# A nanobody against a bacterial beta-hydroxyacyl-ACP dehydratase

The surface this nanobody covers is a helix near the N terminus of a bacterial beta-hydroxyacyl-ACP dehydratase, together with the strand that follows and a neighbouring loop. It mixes charged side chains with small hydrophobic patches. All structures and binding effects here are predicted by computer, and none is measured.

Target: MKKLNTDSIEKALLESLTEYTVDRGEDVSVNGTYVFQPDFPCFQGHFPDQPILPGIIQMAAVRSLATKALNQQLVPTTTGRIKFRGFIQPKEQISITVNLKKHQTTWRAVFSISRGNETVATGRIDFCEKILDLCD

Starting nanobody: QVQLQESGGGLVQAGGSLRLSCAGSGRTDDIIFMAWFRQAPGKEREFVSSIGTYMGTTVYRDSVKGRFTIARDNAANAVYLQMNSLKPEDTAVYYCAAGEFRDDYDYWGQGTQVTVSS

Backbone model:
Amino acid sequence: MKKLNTDSIEKALLESLTEYTVDRGEDVSVNGTYVFQPDFPCFQGHFPDQPILPGIIQMAAVRSLATKALNQQLVPTTTGRIKFRGFIQPKEQISITVNLKKHQTTWRAVFSISRGNETVATGRIDFCEKILDLCD
Amino acid sequence: QVQLQESGGGLVQAGGSLRLSCAGSGRTDDIIFMAWFRQAPGKEREFVSSIGTYMGTTVYRDSVKGRFTIARDNAANAVYLQMNSLKPEDTAVYYCAAGEFRDDYDYWGQGTQVTVSS
């Protein structure tokens, strides 16, 4: 079993990211396309043949995209309106869109996760920039 | 930074085999993908194969599928390209590349010549 820590999950997420685009206008908009292979860490489920990607890993993917788009380390502070409407299984092509708006030293990320035309998850995560450990 | 050094190139008859090696050194912790590219004289550099450094996910150019195999040795911080059933059109300089994101390679080796005679 491979070691599972923050760096290992981030590497697995980046390896699973197949397409990446970013638009840096007044706000930052980023889209990432993912395919999670069966050996991706942290799949879970009640039945052996129905693994699902945990919601916490989906949130980690949102943070991963935001971090890459902003080229800054980000610490999550609050979440809101998170809704999971479907499950993600191995080998499915998933699109994650994150719209980032800065307010002083924080970033508000409004995200959508979809499989084709089907919305799988939506919500908001607020981040602060990790500079000299000033996040609290 | 990351330094990449290819080896294993040479002259081989059509139908033969070669194994290329790429040794990575330096600050490799941020490398997510390692890849092989090739460039024949008068042509643009083209993708050959890639491998992910954590899960080992592989991608191959269609024209080499079934003939070439990419493999990683994490302990040696190295990647290999086993090339079987070689054809004259495989003649090129082969480059090792490494990067943090798929298809976005920041580090390149100097290349190794592969020549396949008919």

Residues are numbered sequentially along each chain, not by an antibody scheme. At the start, the binder's CDR1 lies against target Lys11, Leu14 and Glu15. CDR2 hydrogen bonds to Glu15 and reaches target Ala12 and Phe40, while CDR3 extends to target Leu17 and Tyr20. Every swap is made in the binder and judged against the reference, the best design so far.

## Between the helix and the neighbouring loop

Trial 1 changes Met55 to Val, and the predicted effect is negative. In the reference, this CDR2 methionine rests on target Ala12, Glu15 and Phe40, and its backbone hydrogen bonds to Glu15. Valine is also hydrophobic, but shorter and branched near the backbone. The variant has no reliable docked structure, so the cause is unclear.

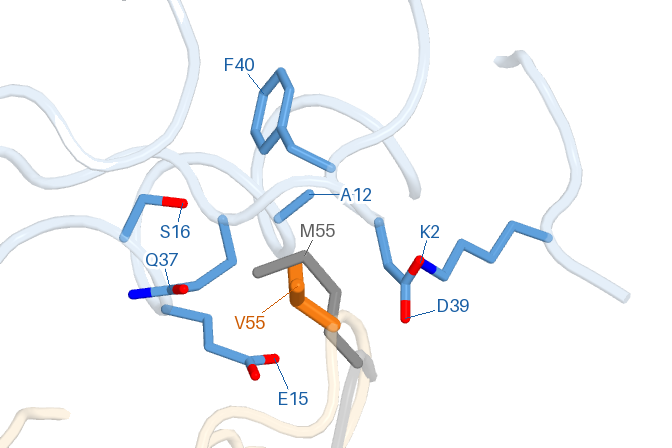
Met55 to Val near target Ala12, Glu15 and Phe40, with the old side chain gray, the new one orange and target residues blue. Throughout, dashed lines are the polar contacts of just the one model drawn; the text goes by what most predictions agree on, which may be fewer bonds.

Trial 2 combines Met55 to Val with Phe101 to Ile, and is inferior by the score. Phe101, in CDR3, lays its ring against target Leu17, Tyr20 and Lys68. The variant's placement is uncertain, and since the valine already fares worse alone, the isoleucine's share is unknown.

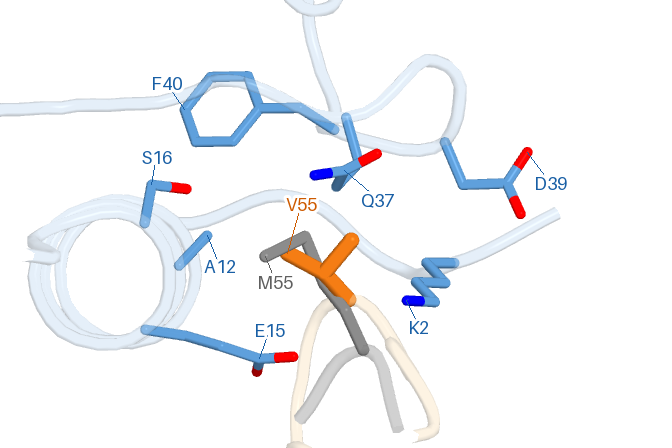
Met55 to Val beside target Ala12, Glu15 and Phe40.

## The helix face around Glu15

In trial 3, Phe33 to Arg and Tyr54 to Asn together make predicted affinity fall sharply. Phe33, in CDR1, leans on target Glu15. Tyr54, in CDR2, spreads over target Lys2, Ser8, Lys11, Ala12 and Pro41. No trustworthy pose emerges, but replacing both rings with polar groups may cost too much packing, even with an arginine near a glutamate.

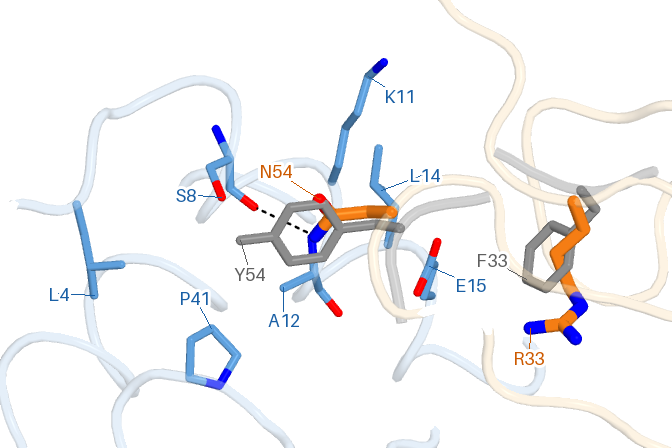
Tyr54 to Asn and Phe33 to Arg, with target Ser8, Lys11, Ala12 and Glu15.

Trial 4, Thr53 to Leu, is expected to hurt. This CDR2 threonine only grazes target Glu15, so it has little direct contact to lose. The leucine variant cannot be placed with confidence, leaving the result unexplained.

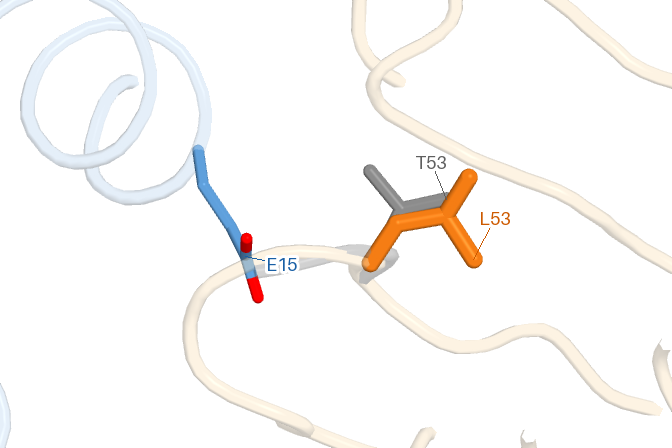
Thr53 to Leu next to target Glu15.

Trial 5 tries Thr53 to Tyr, which is predicted to diminish binding greatly. Threonine's slight contact with target Glu15 gives way to an uncertain pose. A large, rigid ring may be hard to accommodate at this point in the loop.

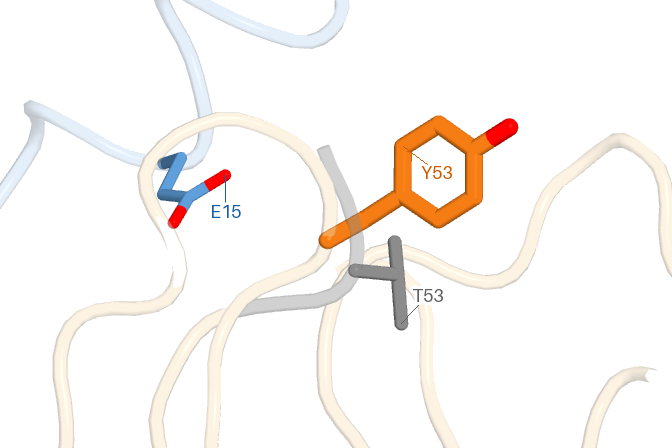
Thr53 to Tyr next to target Glu15.

Trial 6 pairs Gly52 to Leu with Thr57 to Pro, and the predicted effect is strongly negative. In CDR2, Gly52 just brushes target Glu15, while Thr57 hydrogen bonds to it through both backbone and side chain. Proline has neither an amide hydrogen nor a hydroxyl to offer, and leucine adds bulk where there was none. Either could be responsible, and there is no dependable model to consult.

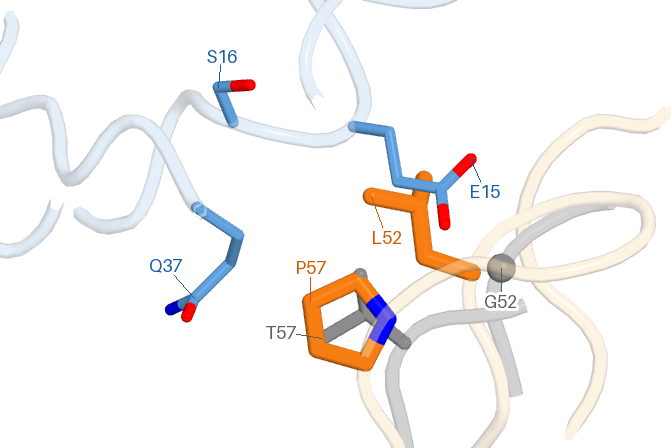
Thr57 to Pro and Gly52 to Leu, laid onto the reference pose near target Glu15, Ser16 and Gln37.

With Phe33 to Tyr and Arg102 to Ser in trial 7, predicted affinity falls. Phe33 sits against target Glu15, and Arg102 in CDR3 hydrogen bonds to that residue's backbone. Serine is probably too short to do the same, and tyrosine adds a polar group to the ring. The pose is unresolved and the two effects cannot be separated.

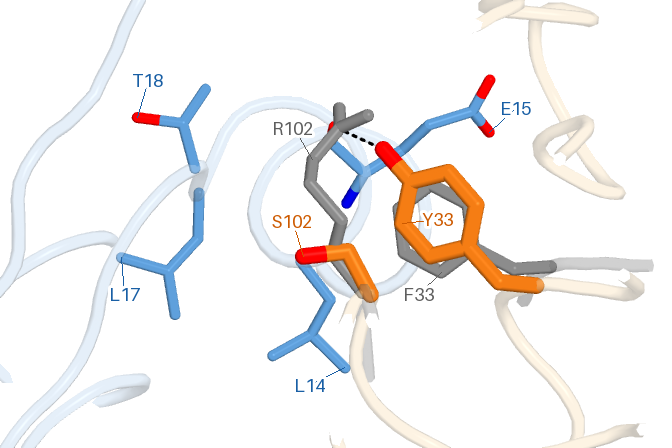
Phe33 to Tyr and Arg102 to Ser, with target Leu14, Glu15, Leu17 and Thr18.

Trial 8 changes Gly52 to Asp, and is far inferior by the score. No convincing complex forms in the model. Glycine lies at the edge of target Glu15, so aspartate could bring both crowding and charge repulsion.

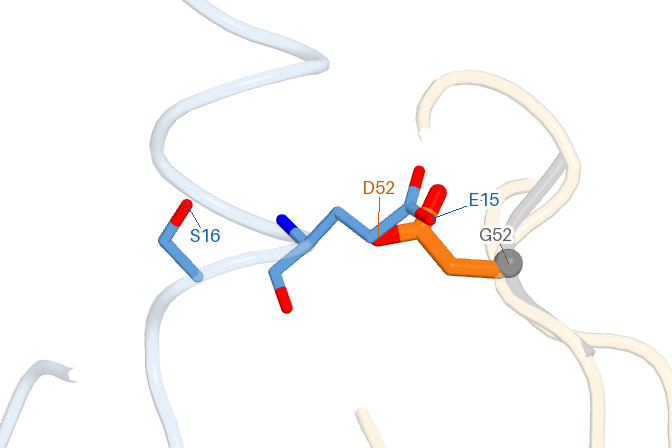
Gly52 to Asp, laid onto the reference pose beside target Glu15 and Ser16.

Trial 9, Phe33 to Trp, is predicted to boost binding. Both rings rest on target Glu15, and the larger indole plausibly covers more of its nonpolar stem. Binder Arg102 loses its hydrogen bond to the Glu15 backbone, so that bond appears dispensable. Trp33 is carried into the new reference.

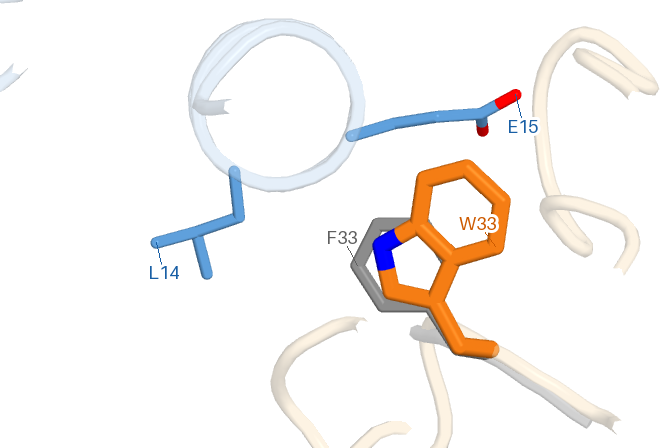
Phe33 to Trp beside target Leu14 and Glu15.

In trial 10, Gly56 to Ser leaves predicted affinity about level. Either residue makes a backbone hydrogen bond from CDR2 to target Glu15. A small side chain seems to be tolerated but adds no contact, and the reference keeps glycine.

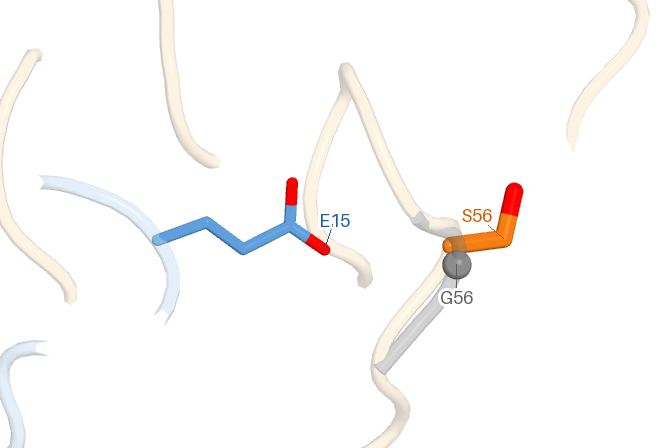
Gly56 to Ser next to target Glu15.

## From the helix toward the strand

Trial 11 makes Ile32 to Leu and Phe101 to Ile, a pair expected to hurt. Ile32, in CDR1, touches target Lys11, Leu14 and Glu15, whereas leucine retains only Leu14. Position 101 moves from target Leu14, Leu17 and Lys68 to Tyr20 and Lys68. Both swaps stay hydrophobic, which suggests that shape matters, though neither is tested alone.

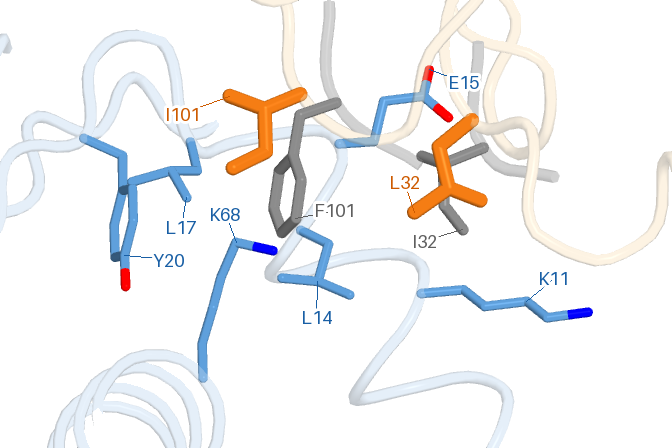
Phe101 to Ile and Ile32 to Leu, with target Lys11, Leu14, Glu15, Leu17, Tyr20 and Lys68.

## CDR2 and its surroundings

Trial 12 brings Trp33 to Tyr and Met55 to Phe, and predicted affinity falls steeply. Tyr33 still lies on target Glu15 and adds a hydrogen bond to its backbone. Phe55 keeps methionine's contacts and also reaches target Asp39. Elsewhere, binder Thr53 gains a backbone bond to Glu15, and Tyr54 meets target Pro41.

However, binder Gly56 and Thr57 lose all their hydrogen bonds to Glu15. That disruption probably outweighs the gains, so new contacts are no guarantee of a better design.

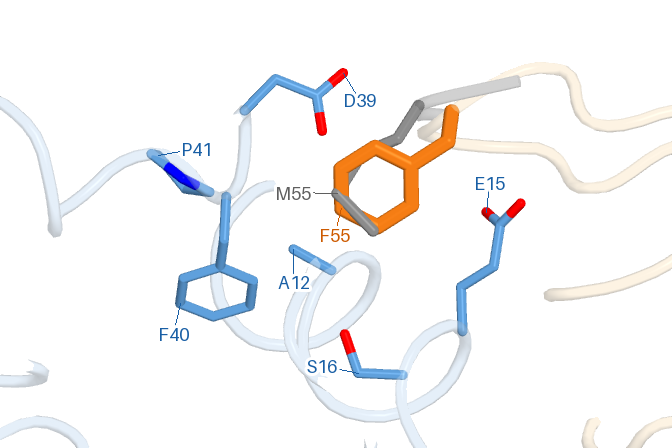
Met55 to Phe among target Ala12, Glu15, Asp39 and Phe40.

For trial 13, Gly52 to Gln with Tyr54 to Met, the predicted effect is strongly negative. In this reference, Tyr54 covers target Ser8, Lys11 and Ala12 and bonds to Glu15 through its backbone. The variant's position is uncertain. Losing the ring may matter, as may placing a side chain where Gly52 skirts Glu15.

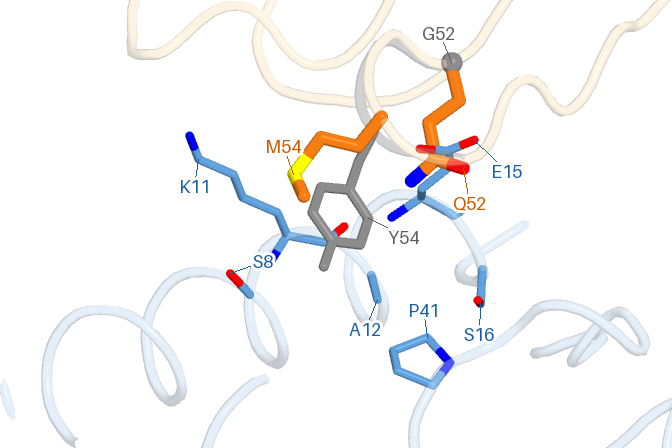
Tyr54 to Met and Gly52 to Gln, laid onto the reference pose near target Ser8, Lys11, Ala12 and Glu15.

Trial 14 combines Thr53 to Leu with Met55 to Val, and is far superior by the score. Leu53 makes a backbone hydrogen bond to target Glu15, which threonine only skimmed. Val55 keeps methionine's backbone bond and its packing on target Ala12, Glu15 and Phe40, and adds Asp39. Both swaps enter the reference.

Similar gains appeared in trial 12, but here the bonds from Gly56 and Thr57 survive, suggesting that the whole loop fits better around Glu15. Each swap fared worse alone in the starting design, so the benefit may depend on their pairing, on Trp33, or on both.

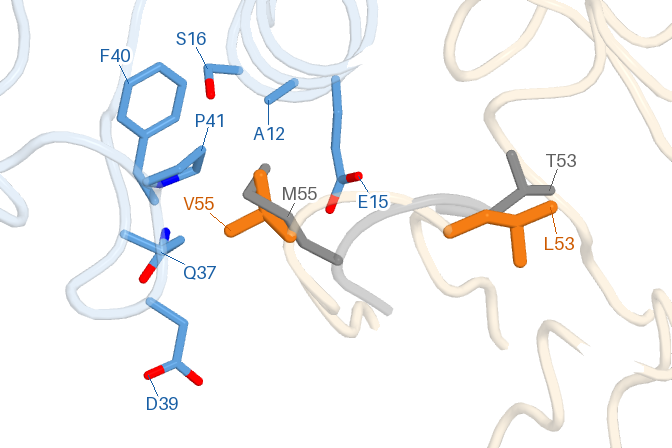
Met55 to Val and Thr53 to Leu, with target Ala12, Glu15, Asp39 and Phe40.

Trial 15, Gly52 to Lys with Gly56 to Ile, is expected to hurt badly. Both glycines border target Glu15, with Gly56 bonding to it through the backbone, and the variant lacks a credible pose. Every design with a side chain at position 52 has fared far worse, whatever its charge, which points to limited room or a need for glycine's flexibility. Isoleucine may add strain of its own.

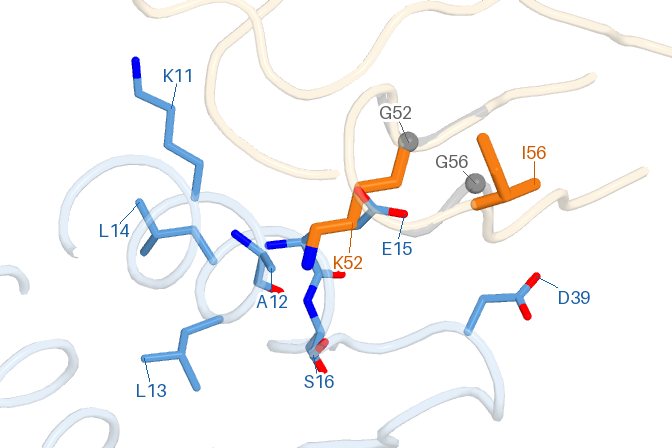
Gly52 to Lys and Gly56 to Ile, laid onto the reference pose near target Ala12, Glu15, Ser16 and Asp39.

## The patch at Leu17 and Tyr20

Trial 16 changes Phe101 to Val and is predicted to diminish binding. The ring rests on target Leu17 and Tyr20, whereas valine keeps no consistent contact with the target. Binder Arg102 also loses its contact with target Thr18. Valine is probably too short to anchor CDR3 here.

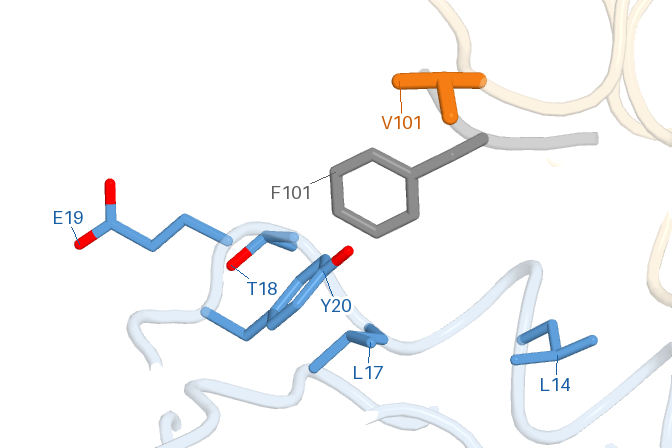
Phe101 to Val near target Leu17, Thr18 and Tyr20.

## Aromatic rings along the helix

Trial 17 returns Trp33 to Phe, and predicted affinity falls. Both residues lie against target Glu15, so the contact partner alone does not explain the difference. The result mirrors trial 9 and supports a preference for the larger ring.

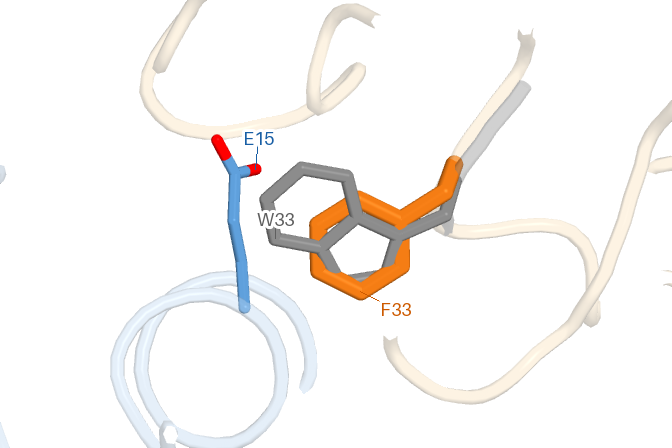
Trp33 to Phe next to target Glu15.

Trial 18 pairs Asp29 to Lys with Tyr54 to Phe, and the predicted effect is roughly neutral. Position 29, in CDR1, keeps its hydrogen bond to target Lys11 despite the charge reversal, as befits a backbone contact. Phe54 matches tyrosine's packing on target Lys11 and Ala12 and its backbone bond to Glu15, so the hydroxyl seems unnecessary. Neither swap is kept.

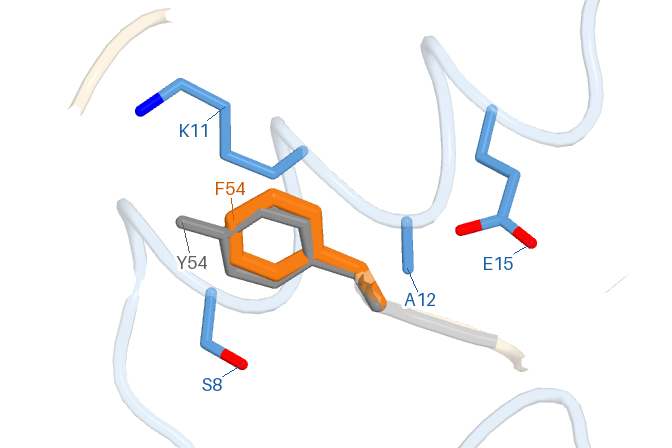
Tyr54 to Phe beside target Ser8, Lys11, Ala12 and Glu15.

## What this target wants from a binder

The best design comes from trial 14 and carries Phe33 to Trp, Thr53 to Leu and Met55 to Val. It is far superior to the start by the score, although its modelled interface is only moderately certain.

Final nanobody: QVQLQESGGGLVQAGGSLRLSCAGSGRTDDIIWMAWFRQAPGKEREFVSSIGLYVGTTVYRDSVKGRFTIARDNAANAVYLQMNSLKPEDTAVYYCAAGEFRDDYDYWGQGTQVTVSS

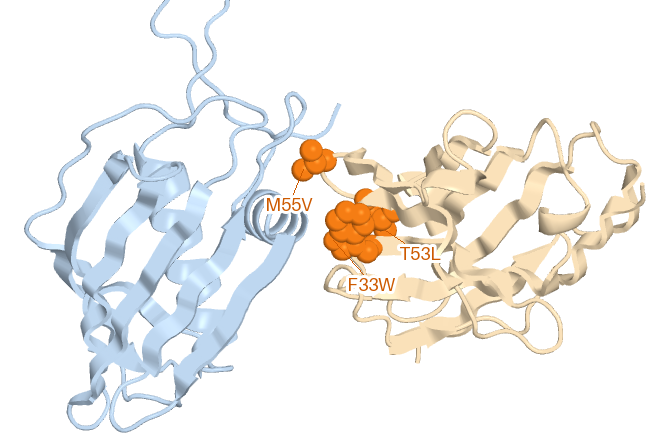
The whole final complex, with the target pale blue, the binder pale orange and side chains that differ from the start as orange spheres.

The predictions favor a binder built around target Glu15, with backbone hydrogen bonds from binder positions 53 to 57, a further bond from the Thr57 side chain, and Trp33 packed alongside. They favor glycine at 52, glycine or serine at 56, and Leu53 together with Val55 in the presence of Trp33.

Along the helix, the favored binder has an aromatic ring at 54 over target Lys11 and Ala12, and keeps Ile32 against Lys11, Leu14 and Glu15. Its Asp30 forms a salt bridge with Lys11, though no trial tests this. Toward the strand, it needs the reach of Phe101 to cover target Leu17 and Tyr20.

The predictions argue against any of the side chains tried at 52, tyrosine at 53, and smaller residues at 33 or 101. They also disfavor gaining contacts at the expense of CDR2's hydrogen bonds to Glu15.